Editing a nanobody against PduU

A phenylalanine on a beta strand offers its ring to a nanobody at this site on PduU, a bacterial propanediol utilization microcompartment protein. All structures and binding outcomes here are computed predictions, and none is measured in an assay.

Target sequence: MTTQHTTERMIQEYVPGKQVTLAHVIANPGKDLFKKLGLPDTISAIGILTITPSEASIIACDIATKSGAVKIGFLDRFTGAVVLTGDVSAIEYALSQVTRTLGEMMRFTACPITRT

Starting nanobody: EVQLLESGGGEVQPGGSLRLSCAASGSTSSSLAQSWYRQAPGKQREWVSTIILDIVKLYAESVKGRFTISRDNAKNTLYLQMSSLRAEDTAVYYCARRPFGSDPYRGSYTYWGQGTLVTVKP

Predicted starting complex, target first:
Amino acid sequence: MTTQHTTERMIQEYVPGKQVTLAHVIANPGKDLFKKLGLPDTISAIGILTITPSEASIIACDIATKSGAVKIGFLDRFTGAVVLTGDVSAIEYALSQVTRTLGEMMRFTACPITRT
Amino acid sequence: EVQLLESGGGEVQPGGSLRLSCAASGSTSSSLAQSWYRQAPGKQREWVSTIILDIVKLYAESVKGRFTISRDNAKNTLYLQMSSLRAEDTAVYYCARRPFGSDPYRGSYTYWGQGTLVTVKP
């Protein structure tokens, strides 16, 4: 229930946090991994995001695809999971832009980008 | 085309355990994520767990610590190990898979199984 108590205390219903809970790059995975997963071997990196609230995953995809040459490999706005594909630098930049934009413009708690 | 078949459902007492399986057949298409959902009578379908690239495992808060998602690539089978079952876990459980590159706005590329019933007796 959204409160209507609009005193100076903000409106913050203290909704469970707005956060990027995972931002991860898999760089230059081995060709065997691509074969096992059925992915094109022209992809050199995979980016994974998980985001709460889950509906914000659509916004994250918009930010990511406008930031550079990445493609959406998987989007599930009910779970908040996004998988991106592209080259290493494009994926790294896209994840940094998503975490920065959500954090700075929309007050999400961002997480560090992790790499393998 | 992918066909998904869930199995392993049944009746169990509270605190018990079950292992659900979801066998996939008919395709070698890539799937970046595979999920379990459930639907209790009279309620909306609810997300339970997702595995991404066999690496990242995600769980709904209501099942975290009690359920474990996994898969066996050789058998093309997704699993859900359920433990510490509670009455509120009673539902029909569905597996779901999305092929690589599916577009949620152009119709569903999500494949669903027919479901397997889990009943946790009071």

Numbering runs sequentially along each chain, not by an antibody scheme. At the start, binder L32 and A33 in CDR1 and R98 in CDR3 surround that phenylalanine, target F74, while CDR2 covers nearby target residues including L37, I48 and T50. Each mutant edits the binder and is compared with the baseline, the best design so far.

Does S30->N help, hurt or make no difference? It is predicted to be neutral. This CDR1 serine only grazes target L37 and G38, and asparagine just as lightly brushes target K36. Binder V56 picks up a contact with target I48, but the baseline stays.

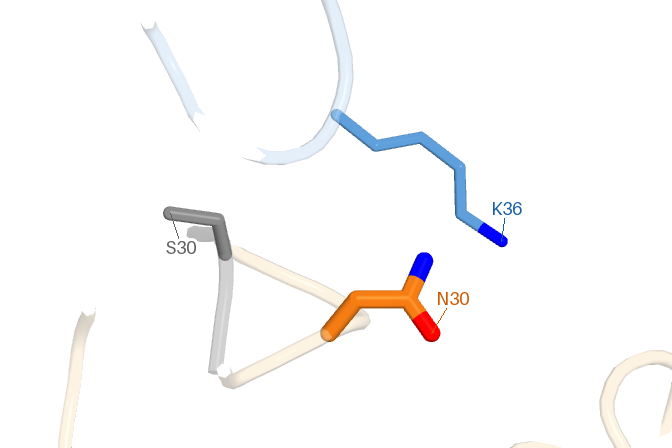
S30->N near target K36, with the old binder laid onto the new pose, the old side chain gray, the new one orange and the target blue. Each close-up shows one of several predicted models, with close polar atoms joined by dashes; the description keeps to bonds found in a majority of the models.

What is the binding outcome of L32->H? Predicted binding is impaired, so leucine stays. In CDR1 it lies against target G73, F74 and V83, whereas the histidine mutant cannot be placed reliably. A polar ring probably suits this hydrophobic patch poorly.

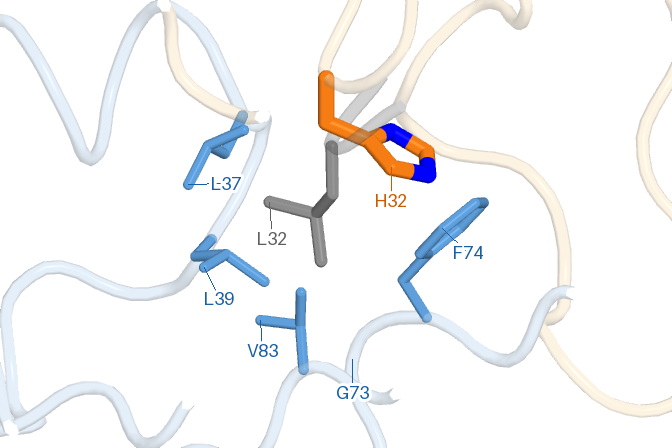
L32->H with target L37, L39, G73, F74 and V83.

Should S30->G go into affinity maturation? It is optional, since modelled binding seems unaffected, and it is not carried forward. Glycine makes a backbone hydrogen bond with target K36, and the lightly engaged serine side chain appears dispensable.

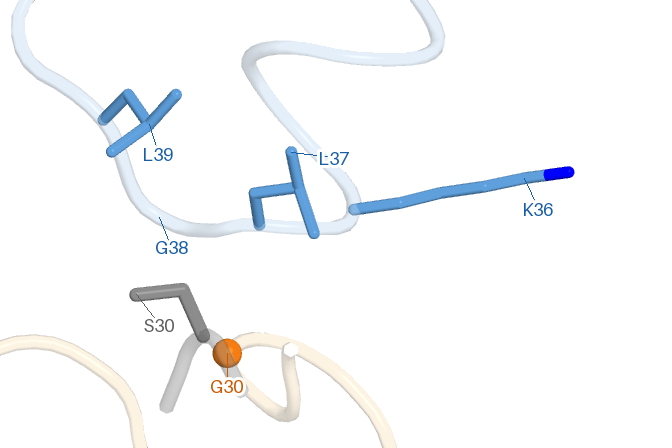
S30->G beside target K36, L37, G38 and L39.

Is L32->I expected to increase affinity? Yes, an increase is expected, and this mutant becomes the baseline. Isoleucine keeps the contacts with target F74 and V83 and gives up G73. Its branch near the backbone may fit the hydrophobic patch better, though the contacts alone do not explain the gain.

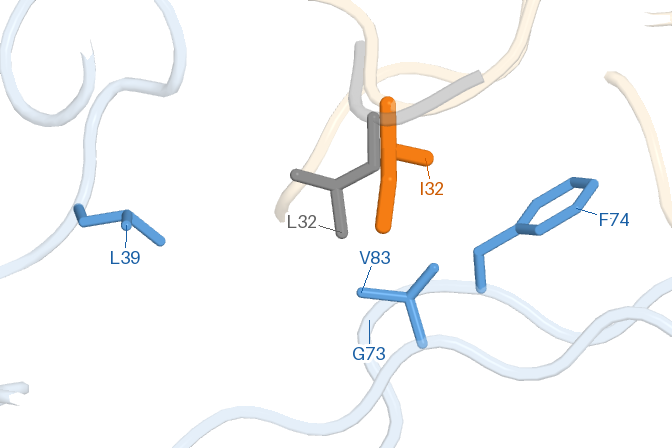
L32->I with target L39, G73, F74 and V83.

Is the binder improved by S31->I with L58->Y? It appears so in the prediction, and both join the baseline. Position 31 in CDR1 skims target K36 and L37 before and after. In CDR2, tyrosine keeps leucine's contacts with target T50 and T79, reaches A81 and hydrogen bonds to T50. A ring with a hydroxyl plausibly suits these partly polar threonines, although this pair cannot separate the edits. Binder W47 also gains contact with target F78, and binder T50 with target T79.

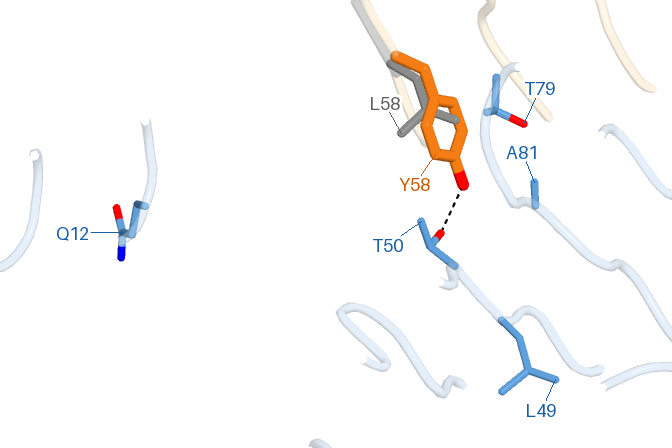
L58->Y with target Q12, L49, T50, T79 and A81.

Does S30->I with D103->M help, hurt or change nothing? The pair is predicted to hurt and is dropped. In this baseline, binder S30 has a backbone hydrogen bond with target K36, which isoleucine trades for packing against target L37 and G38. In CDR3, D103 grazes target L75, while methionine finds no lasting partner. Binder I32 loses target L37, and binder R98 loses its salt bridge to target D76. Either edit could be responsible.

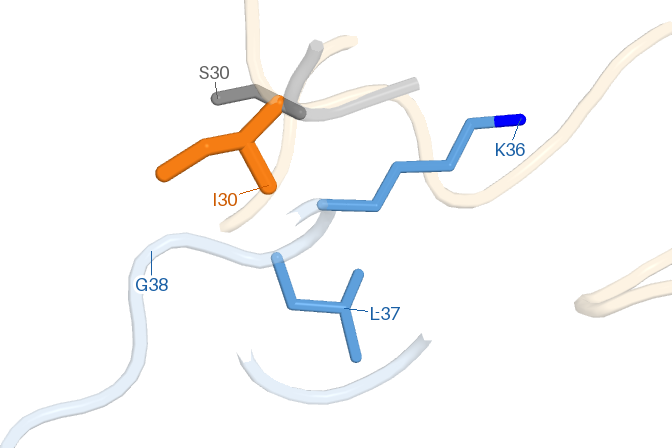
S30->I beside target K36, L37 and G38.

How does binding fare with K57->I? Predicted binding improves, giving a new baseline. The CDR2 lysine has no stable target contact, but isoleucine rests against target R9 and I11 and makes backbone hydrogen bonds with M10 and Q12. Target R9 also gains packing from binder I51, plus a salt bridge and backbone hydrogen bond from binder D54. Isoleucine favors extended backbones, so it probably encourages pairing with this target strand. Removing a positive charge near R9 may help too.

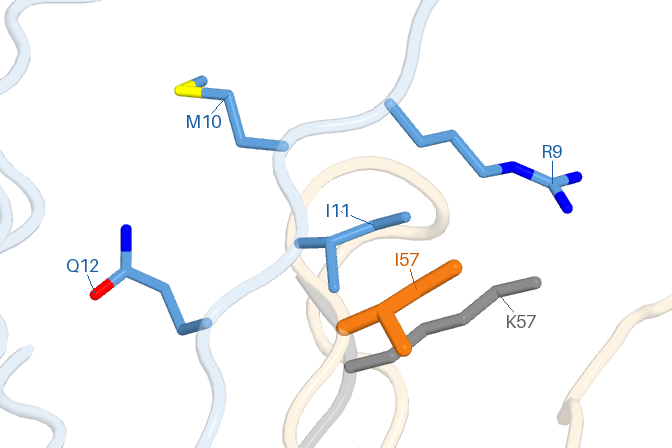
K57->I with target R9, M10, I11 and Q12.

Does P104->L belong in affinity maturation? It is optional, as computed binding is about the same, and proline stays. This CDR3 proline touches target L75, and leucine adds target I58 and R77. Touching more residues does not necessarily improve a design.

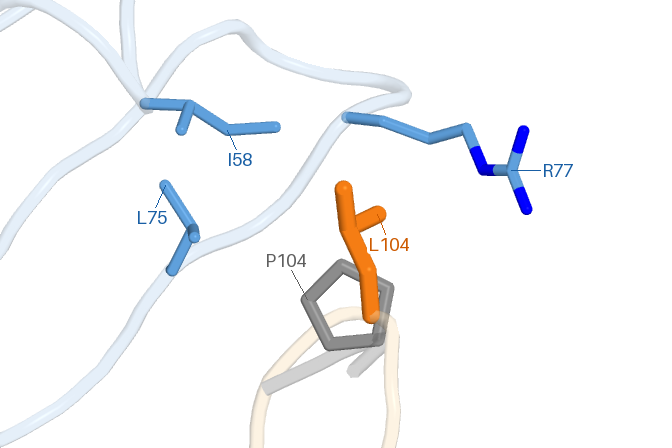
P104->L with target I58, L75 and R77.

Is the reversal Y58->L expected to raise affinity? No, a decrease is expected, so tyrosine stays. Leucine retains packing against target T50 and T79 but loses Q12, A81 and the hydrogen bond to T50. Binder I32, Y37 and I51 also lose target L37, F78 and R9, respectively. This single edit isolates the tyrosine's value, while that of binder I31 remains unknown.

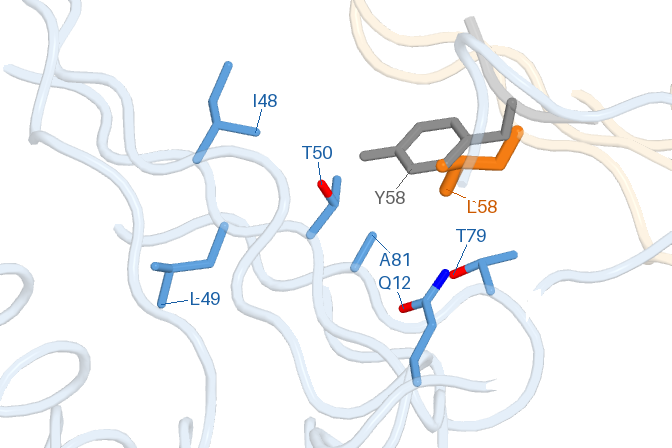
Y58->L with target Q12, I48, L49, T50, T79 and A81.

Does A33->S improve the binder? Apparently not, for the prediction hardly changes, and alanine stays. Both small side chains sit against target F74, so a hydroxyl seems tolerated here. Binder E61 loses contact with target Y14 at no evident cost.

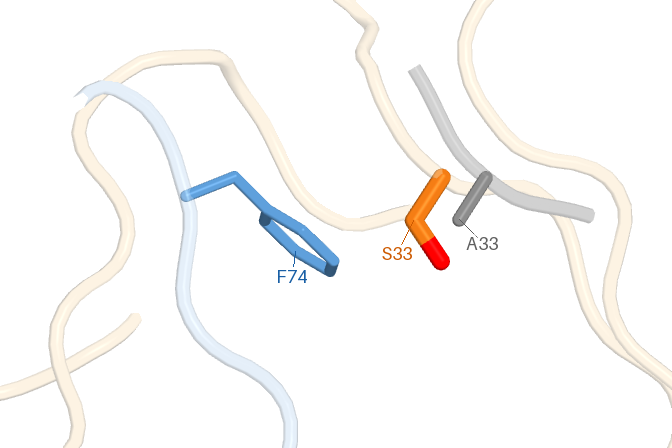
A33->S beside target F74.

Is D54->Q helpful, harmful or neutral? It is predicted to be harmful and is set aside. The CDR2 aspartate holds target R9 through a salt bridge and a backbone hydrogen bond. Glutamine loses both and merely brushes target K36, suggesting that the negative charge helps secure this target loop.

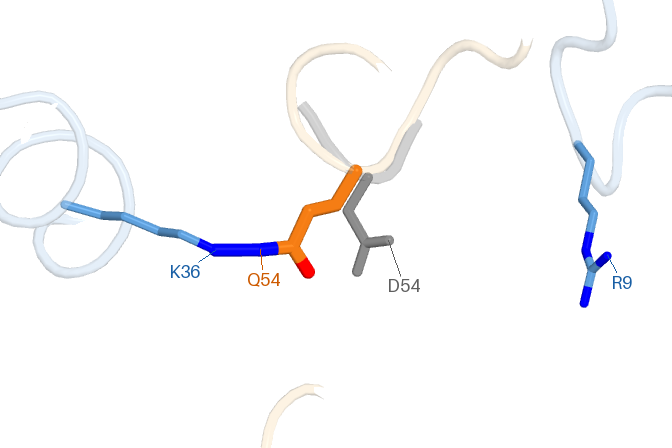
D54->Q with target R9 and K36.

What do S29->L and S102->T together do to binding? Modelled binding is essentially unchanged, and neither is kept. In CDR1, S29 grazes target K36, and leucine grazes K35 as well. In CDR3, threonine loses serine's faint contacts with target G73 and F74. Binder I32 also lets go of target L37. Both edited positions seem peripheral.

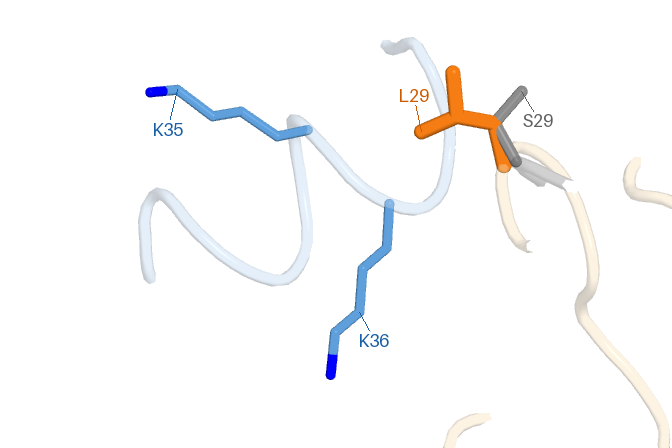
S29->L near target K35 and K36.

Should S30->N enter affinity maturation on the present baseline? It is optional, with predicted binding again unaffected, and serine stays. Asparagine preserves the backbone hydrogen bond with target K36 but loses serine's bond to the backbone of target L37, which therefore seems to matter little.

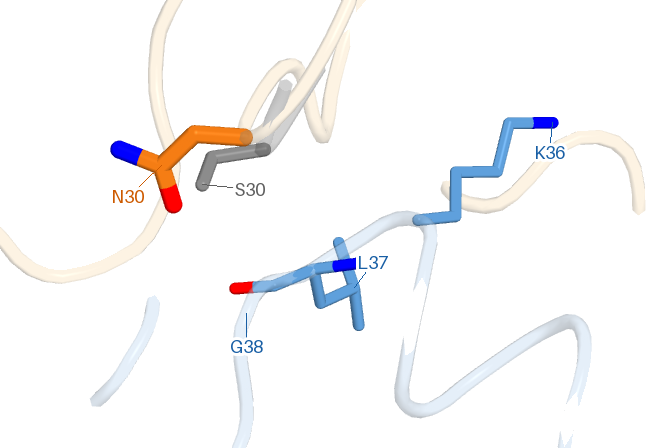
S30->N beside target K36, L37 and G38.

Is A33->V with D54->Q expected to increase affinity? No, a large decrease is expected, and both are discarded. The baseline sets A33 against target F74 and D54 against target R9, whereas the mutant has no dependable placement. Since D54->Q alone costs less, valine appears to add harm in this combination, perhaps by crowding a ring that accommodates alanine or serine.

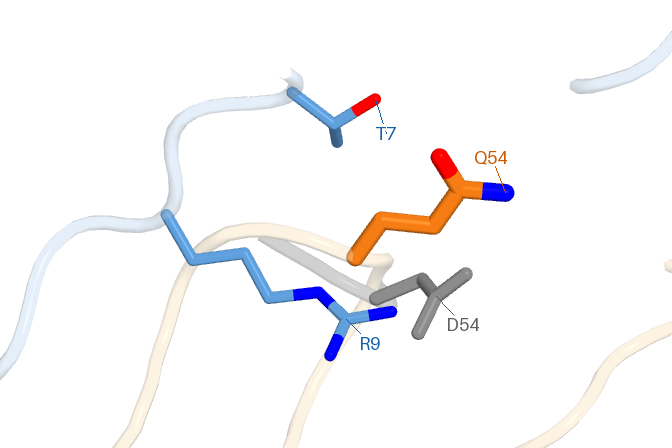
D54->Q near target T7 and R9, with the mutant laid onto the earlier design's pose.

Is the binder improved by S30->R with S102->E? The prediction suggests so, and both enter the baseline. Arginine keeps the backbone hydrogen bond with target K36 and loses serine's bond to target L37. Glutamate skims target I72 and G73 where serine skims G73 and F74. These contacts do not explain the gain, and neither edit can take sole credit.

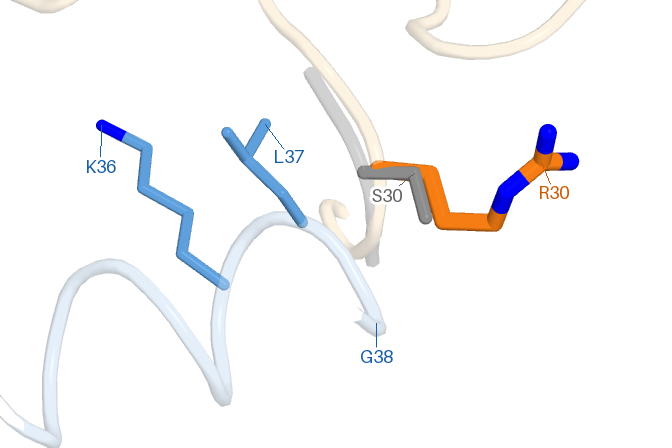
S30->R beside target K36, L37 and G38.

Does R30->W with L53->W help, hurt or leave binding alone? It is predicted to hurt greatly, and the baseline stands. Tryptophan at 30 loses the backbone bond with target K36 and only grazes L37 and G38. In CDR2, L53 lies against target L37 and I48, and tryptophan exchanges I48 for L39, I46 and V83. Binder I51 loses target R9, binder D54 loses its backbone bond to R9, and binder E61 loses target Y14. Added bulk may shift the nanobody, though neither edit is isolated.

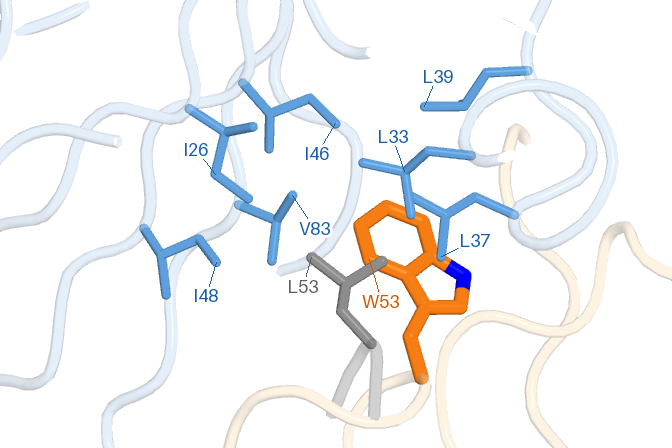
L53->W with target I26, L33, L37, L39, I46, I48 and V83.

What happens to binding with R98->K? Predicted binding is severely impaired, so arginine stays. This CDR3 residue lies against target F74 and D76 and forms a salt bridge with D76, while the lysine mutant has no reliable pose. Charge alone seems insufficient, probably because arginine's flat guanidinium group suits both a ring and a carboxylate.

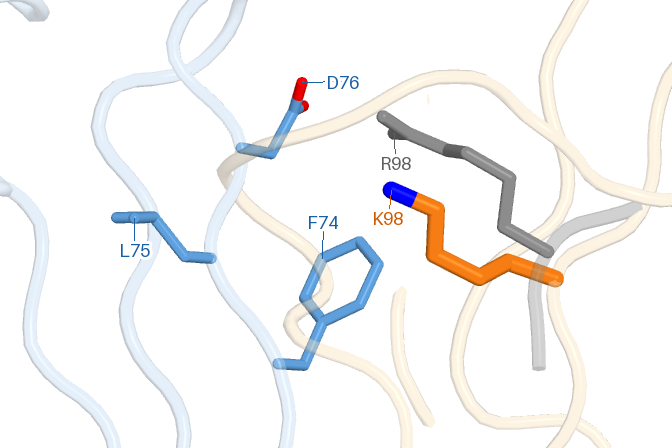
R98->K near target F74, L75 and D76, with the mutant laid onto the earlier design's pose.

The best design carries S30->R, S31->I, L32->I, K57->I, L58->Y and S102->E. It is predicted to bind far better than the start, with a confidently modelled interface.

Final sequence: EVQLLESGGGEVQPGGSLRLSCAASGSTSRIIAQSWYRQAPGKQREWVSTIILDIVIYYAESVKGRFTISRDNAKNTLYLQMSSLRAEDTAVYYCARRPFGEDPYRGSYTYWGQGTLVTVKP

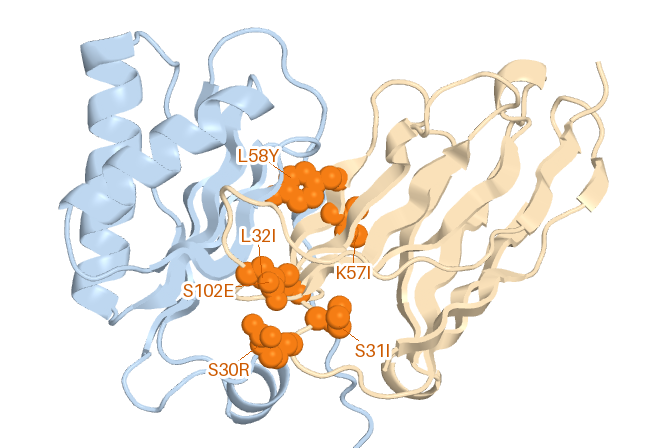
The final complex, with the target pale blue, the binder pale orange and side chains that differ from the start as orange spheres.

What does PduU want from a binder? Around target F74, the predictions favor isoleucine at binder position 32, a small residue at 33 and arginine at 98, paired with target D76. In CDR2 they favor aspartate at 54 for target R9, isoleucine at 57 along target M10 to Q12, and tyrosine at 58 for target T50. Binder W47, L53 and F100 supply further hydrophobic contact, while 30 and 104 tolerate some variety. The predictions disfavor histidine at 32, glutamine at 54, leucine at 58 and lysine at 98, along with the pairs S30->I with D103->M, A33->V with D54->Q, and R30->W with L53->W.